# Mutating a minibinder against a molluscan PDZ domain-containing protein

The target is a PDZ domain-containing protein from Mollusca.

Target sequence: MTSVLTLEAKLERTEKSTPWGFRMQGGKDFNSPLTIQKVNPGSLAAKCGLQVGDIILKIGSTATDSLRHTEAQSNILQSGNHLDLLLQSPALTSRADLTLASNYY

Starting binder: SEFARELDRELARLRRQARTVKNPKHRQSLLDFLRDIRRLSPGMSREDVEYELEHFRKGLRKFLAMDQ

Folding the sequences together gives this model.
């Protein structure tokens, strides 16, 4: 069974040098949705419950449907110590790790 | 820097490959990608740059296959 969830992830770090711990693929220039391709175990992304296959709908206040891959990457690189993502997840998931990152509904 | 010079050499090689793509929109997307990676690279680790270049190579292979 699959259900589609729209979730906010609010990632926070103390140093800009700490990687968020995910990689993405896609973008308008590839005619595919911006999608999480890898989540590094033990990372901030993993602790927030980001999952491979999650579609990134927004980075901060910016919708991704019109962004080229590198434009989305630039927004993430320029996020500083706070990164807000709006995600569409097809997976059945416990989002317990998102409660540590201040979940909103 | 030494990494910046290494990156510039690799980007020159990849730009030459991108220019062989027949579809002009695909070719421009690849060239734009490389320009943007160069611009973003000071804020990226070597591993991050290499990951993005592999993403580029996948796109290049896809677009070349579509030219057939």
């Amino acid at each position: 069974m699959t259900s589609v969830l729209t979730l906010e992830a609010k990632l926070e770090r103390t140093e800009k040098s700490t990687p968020w711990g995910f990689r993405m693929q896609g973008g308008k220039d590839f005619n595919s949705p911006l999608t999480i391709q890898k989540v590094n175990p033990g990372s901030l992304a993993a602790k927030c419950g980001l999952q491979v296959g999650d579609i990134i709908l927004k980075i901060g206040s910016t919708a991704t449907d019109s962004l080229r891959h590198t434009e989305a990457q630039s927004n993430i690189l320029q996020s500083g110590n706070h990164l807000d993502l709006l995600l569409q997840s097809p997976a059945l998931t416990s989002r317990a790790d998102l409660t540590l990152a201040s979940n909103y509904y | 820097s030494e990494f910046a010079r290494e990156l510039d050499r690799e980007l020159a090689r990849l730009r030459r490959q991108a220019r062989t793509v027949k579809n002009p929109k695909h070719r421009q997307s690849l060239l734009d990608f490389l320009r943007d990676i160069r611009r973003l690279s000071p804020g990226m680790s070597r591993e991050d740059v290499e990951y993005e270049l592999e993403h580029f190579r996948k796109g290049l292979r896809k677009f070349l296959a579509m030219d057939q």

All structures and binding outcomes here are computed predictions, not experimental measurements.

## Phe33→Arg

Phe33→Arg is predicted to destabilize the complex severely. On the binder's second helix, Phe33 nestles against target Phe30, His69 and Thr70, whereas the arginine variant cannot be placed reliably. A flexible, charged chain is probably a poor substitute for a ring among these aromatic neighbours.

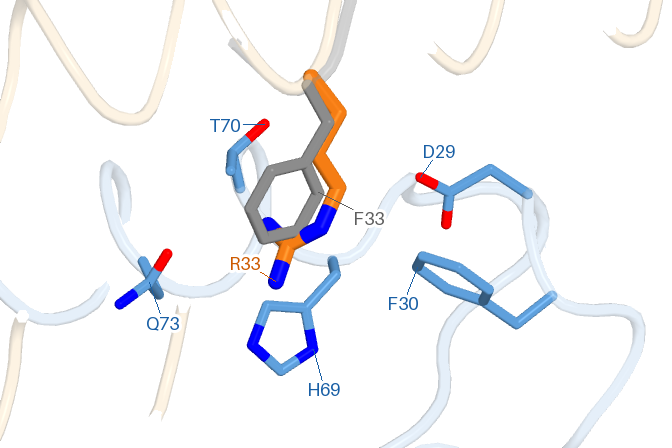
Phe33→Arg near target Phe30, His69 and Thr70, with the old side chain gray, the new one orange and target residues blue. Only one of the repeated predictions is pictured each time, with dashes for its possible hydrogen bonds; only those that persist from model to model count as bonds in the text.

## Tyr51→Thr/Glu52→Gln

This pair makes the modelled binder far less sticky. On its third helix, Tyr51 lies against target Arg23 and hydrogen-bonds to target Gln37, while Glu52 hydrogen-bonds to target His69 and Gln73. With a ring and a charge both gone, no convincing arrangement emerges, and this variant alone cannot divide the blame.

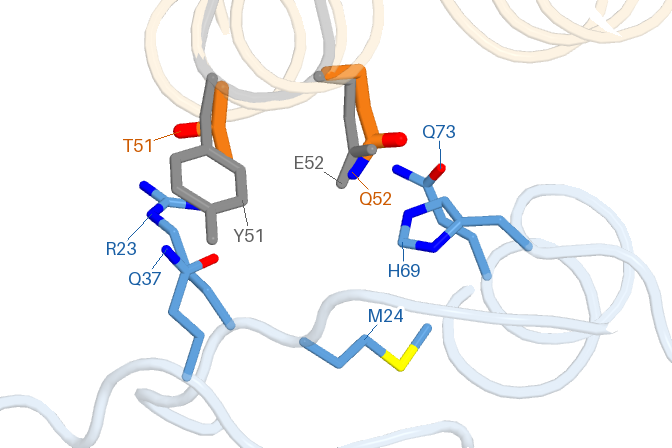
Tyr51→Thr/Glu52→Gln laid onto the earlier pose, with target Arg23, Gln37, His69 and Gln73.

## Glu52→Gln

What Glu52→Gln alone does to predicted binding is reduce it, though less than the pair does. The binding mode again becomes uncertain. Glutamine keeps the size but loses the charge, suggesting that target His69 prefers a carboxylate partner. The milder loss implies that Tyr51→Thr adds damage of its own.

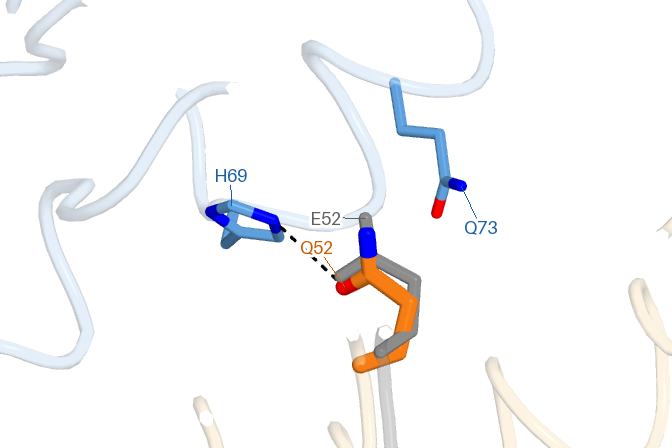
Glu52→Gln beside target His69 and Gln73.

## Tyr51→Glu

Following Tyr51→Glu, the binder is expected to bind far less tightly. Glutamate might in principle pair with target Arg23, but no dependable complex forms. The tyrosine's broad face against Arg23 and its reach to target Gln37 seem more valuable than another charge.

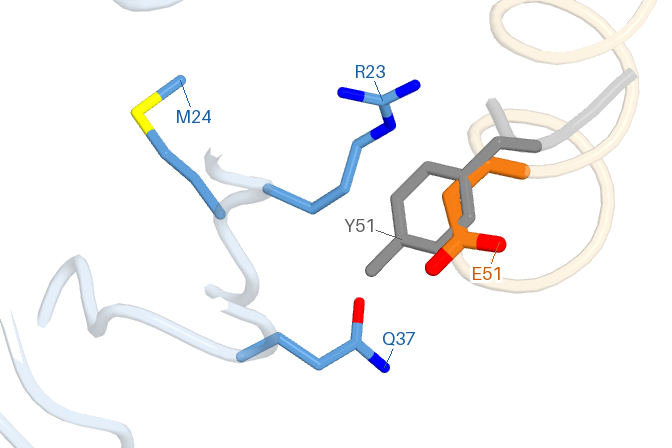
Tyr51→Glu with target Arg23, Met24 and Gln37.

## Asp36→Leu

Asp36→Leu greatly destabilizes the predicted complex. From the second helix, Asp36 forms a salt bridge with target Arg68 and a hydrogen bond with target Thr70. Leucine can make neither, which likely explains why the binder has no settled position.

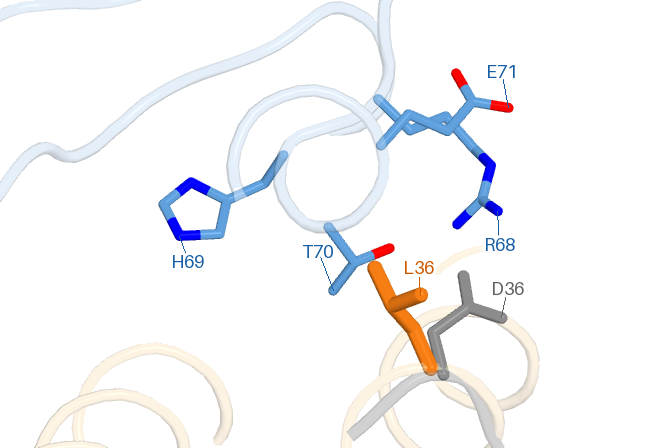
Asp36→Leu laid onto the earlier pose, near target Arg68 and Thr70.

## Asp36→Thr

Threonine here also leaves the binder much less sticky in the model, with its placement unresolved. A hydroxyl can hydrogen-bond, but it cannot replace the salt bridge to target Arg68. Both substitutions point to a need for aspartate's charge and geometry.

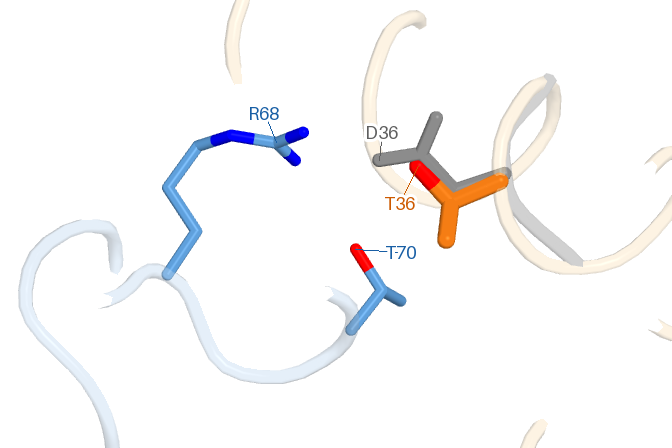
Asp36→Thr laid onto the earlier pose, with target Arg68 and Thr70.

## Glu47→Pro

Glu47→Pro does essentially nothing to predicted binding. Both side chains only graze target Arg23, and proline is presumably tolerated because it sits near the start of the third helix. Binder Glu52 loses its hydrogen bond to target Gln73 at no evident net cost. The starting binder remains the working design.

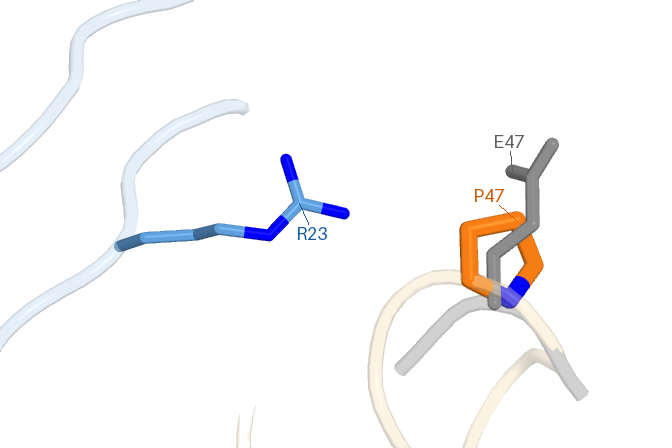
Glu47→Pro next to target Arg23.

## Asp48→Tyr

With Asp48→Tyr, the binder is predicted to bind far more weakly. Asp48, on the third helix, forms a salt bridge with target Arg23, and the tyrosine variant finds no reliable fit. Lost charge, added bulk or both could be responsible.

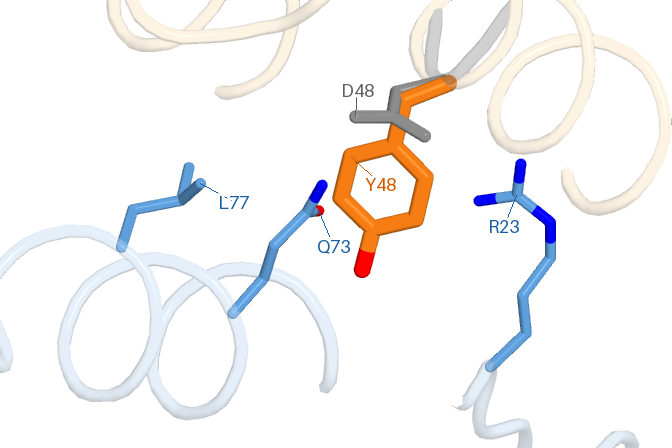
Asp48→Tyr laid onto the earlier pose, with target Arg23, Gln73 and Leu77.

## Leu40→Val

Leu40→Val destabilizes the modelled complex. Leu40, on the second helix, brushes Thr70, Gln73, Ser74 and Leu77 along a target helix, and with valine the docking becomes doubtful. Such light contacts hardly explain the loss, but valine's shorter reach and poorer helix propensity may.

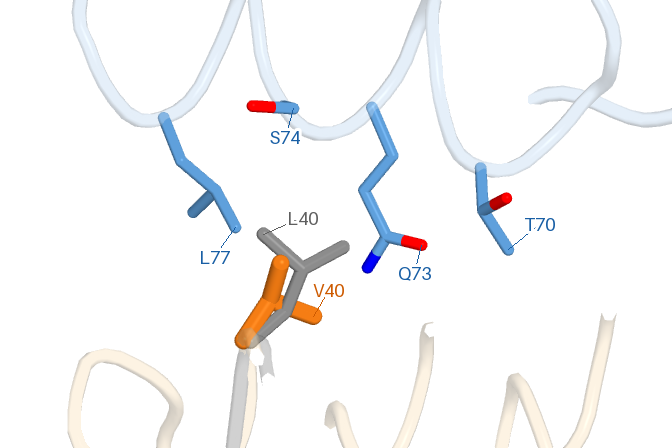
Leu40→Val laid onto the earlier pose, facing target Thr70, Gln73, Ser74 and Leu77.

## Leu40→Met

Leu40→Met renders the binder no more or less sticky in the prediction. Methionine settles against target Gln73 in place of leucine's glancing contacts. A longer, helix-friendly hydrophobic chain appears sufficient here, and the working design keeps leucine.

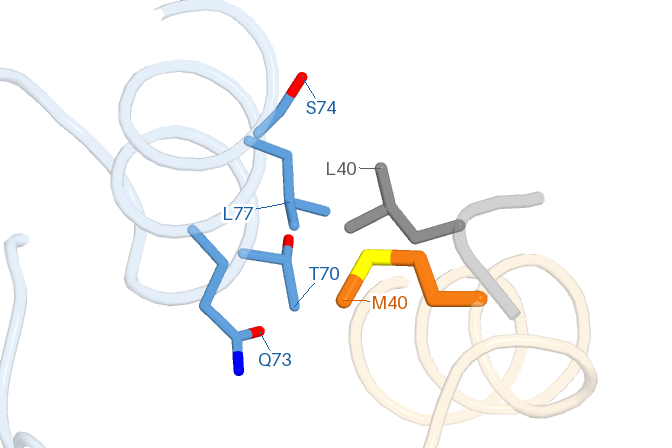
Leu40→Met facing target Thr70, Gln73, Ser74 and Leu77.

## Tyr51→Arg

The effect of Tyr51→Arg is to cut predicted binding sharply. The ring that rests on target Arg23 gives way to a like charge, and the model cannot seat the binder with any certainty. Repulsion may contribute, but glutamate also fares badly, so losing the tyrosine is the likelier common cause.

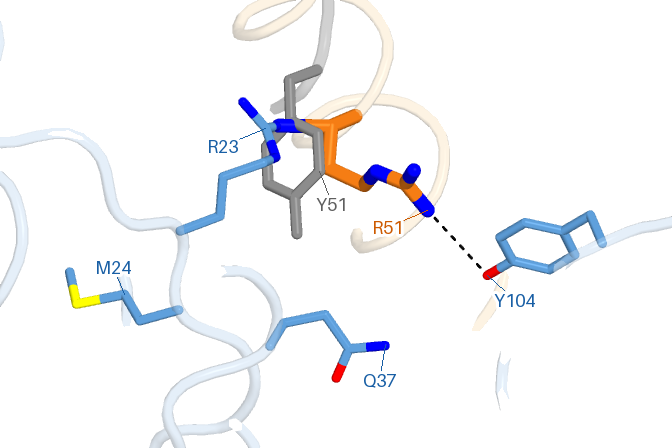
Tyr51→Arg near target Arg23, Met24 and Gln37.

## Ser29→Asn

Following Ser29→Asn, the binder is expected to bind more tightly. Ser29, on its second helix, only skims the target's loop residue Asp29. The longer asparagine presses against that residue and hydrogen-bonds to its backbone, plausibly securing this edge of the interface. Elsewhere, binder Glu47 gains a salt bridge to target Arg23, and binder Glu52 loses its hydrogen bond to target Gln73. This becomes the working design.

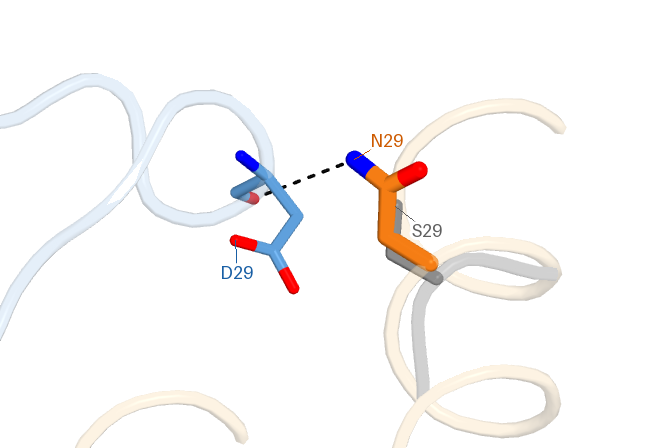
Binder Ser29→Asn beside target Asp29.

## Glu52→Arg

Glu52→Arg strongly destabilizes the computed complex. In the working design, Glu52 hydrogen-bonds to target His69 and leans on target Gln73, while arginine yields no trustworthy arrangement. Removing the charge hurt earlier, and reversing it with a larger side chain is costly too, which supports a preference for an acid.

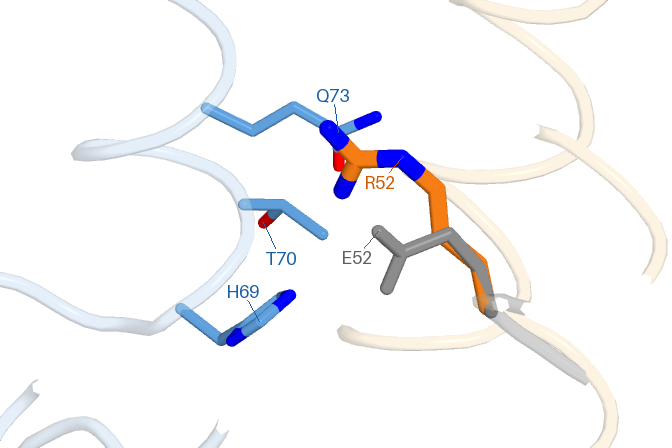
Glu52→Arg laid onto the earlier pose, with target His69, Thr70 and Gln73.

## Asp32→Gly/Phe33→Trp

Together these mutations make the binder far less sticky in the model. Binder Asp32 has only marginal contact with target Arg68, while Phe33 fits against target Phe30, His69 and Thr70. The variant has no well-defined binding mode. Tryptophan may crowd the site or glycine may loosen the helix, but neither is tested alone.

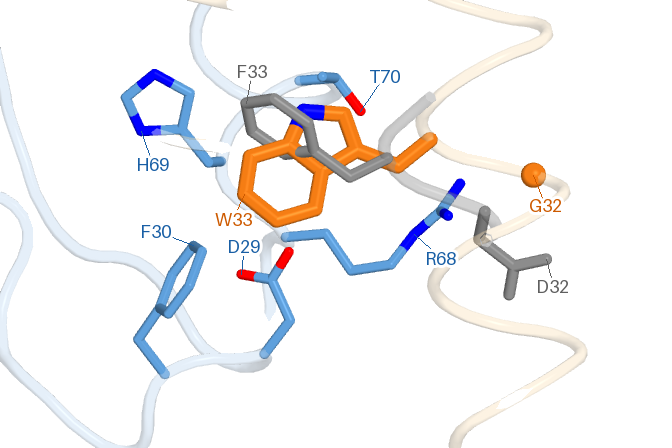
Asp32→Gly/Phe33→Trp near target Phe30, Arg68, His69 and Thr70.

## Gly43→Gln/Glu47→Asp

What this pair does to predicted binding is improve it greatly. At the end of the binder's second helix, Gly43 has no lasting target contact, and glutamine just reaches target Leu77. Binder Asp47 gives up the glutamate's salt bridge and merely grazes target Arg23. These contacts do not explain the gain. The mutations might steady the turn between the helices, but neither can be credited separately, and both enter the working design.

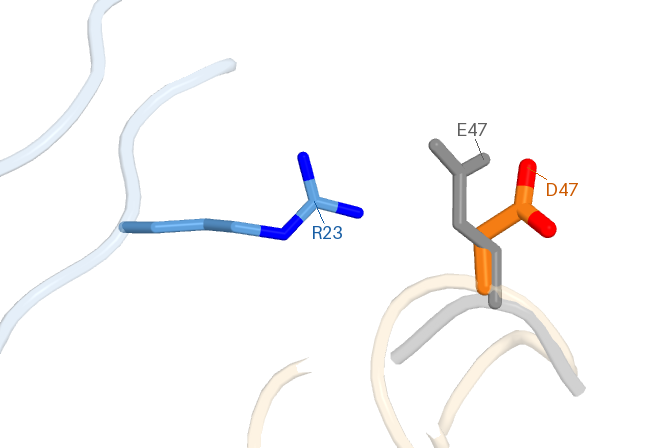
Glu47→Asp beside target Arg23.

## Lys62→Arg

After Lys62→Arg, the binder is predicted to bind far less tightly. Lys62, on the third helix, hydrogen-bonds to the backbone of target Phe30, whereas arginine keeps no consistent contact. The charge is unchanged, so the geometry of lysine's compact amino group probably matters.

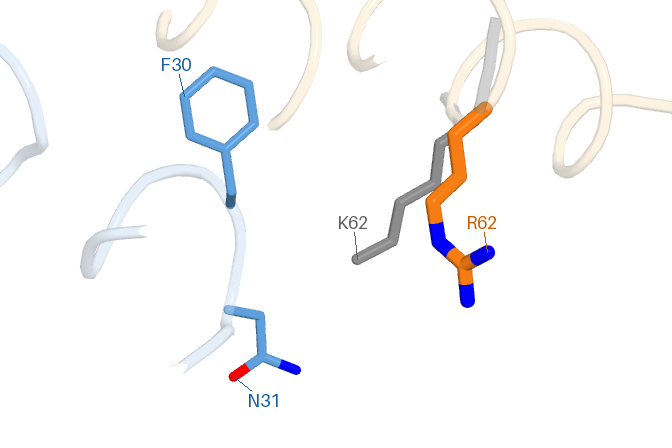
Lys62→Arg near target Phe30 and Asn31.

## Met66→Glu

Met66→Glu leaves the predicted complex about as stable as before. Near the binder's C-terminus, neither side chain holds a contact with the target, which probably explains the indifference. The working design keeps methionine.

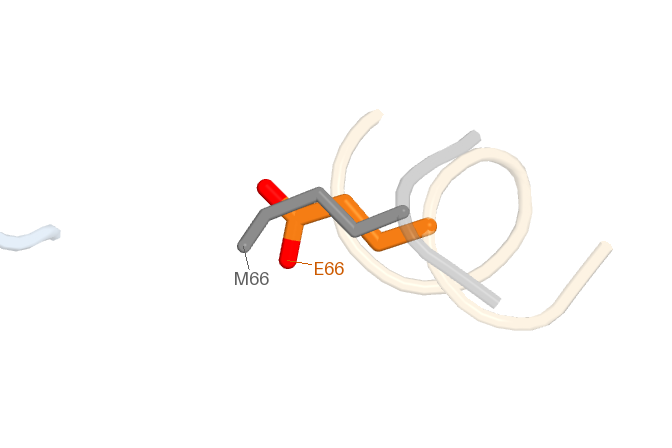
Met66→Glu, with no target residue close enough to be drawn.

## His55→Phe

His55→Phe makes the modelled binder stickier. On the third helix, His55 sits against target Gln25, Phe30 and His69 and hydrogen-bonds to the backbone of target Gly26. Phenylalanine forfeits that bond but contacts all four residues, and binder Tyr51 gains contact with target Met24. Nonpolar ring packing seems to outweigh the lost bond, and the mutation is kept.

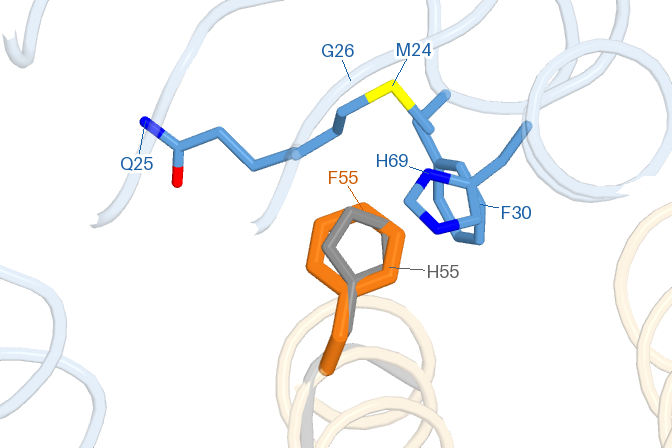
His55→Phe among target Gln25, Gly26, Phe30 and His69.

## The final design

The best design carries Ser29→Asn/Gly43→Gln/Glu47→Asp/His55→Phe. It is predicted to bind far better than the starting binder, with a confidently modelled interface.

Final binder: SEFARELDRELARLRRQARTVKNPKHRQNLLDFLRDIRRLSPQMSRDDVEYELEFFRKGLRKFLAMDQ

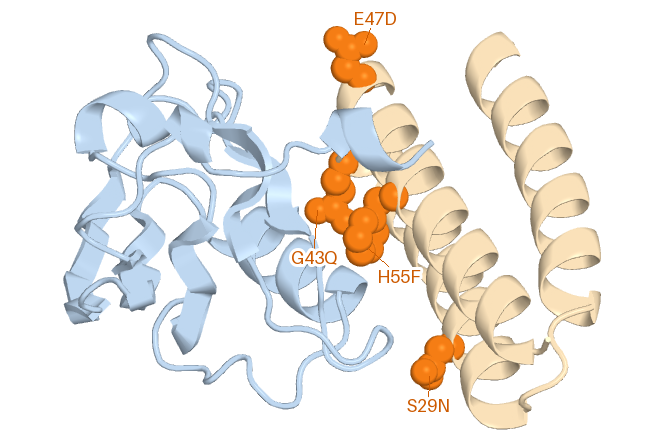
The whole final complex, with the target pale blue, the binder pale orange and side chains that differ from the start as orange spheres.

## What this target wants from a binder

The predictions favor an aromatic centre, with binder Phe33 and Phe55 against target Phe30 and His69. Binder Leu30 and Phe63 also contact target Phe30, though neither is varied. Binder Tyr51 supplies another ring, lying along target Arg23 and, in the final model, hydrogen-bonding to the backbone of target Met24.

Around that centre, they favor acids: binder Asp36 for target Arg68 and Thr70, Asp48 for target Arg23, and Glu52 for target His69. Binder position 40 suits leucine or methionine against the target helix.

At the edges, they favor binder Asn29 reaching the backbone of target Asp29, and lysine over arginine at binder position 62. Binder Gln43 and Asp47 are supported only as a pair, with Gln43 hydrogen-bonding to target Gln78 in the final model.

The predictions argue against charged replacements for the binder's rings at 33 and 51, removing its acids at 36, 48 or 52, and shortening position 40 to valine. Binder positions 47 and 66 look more forgiving.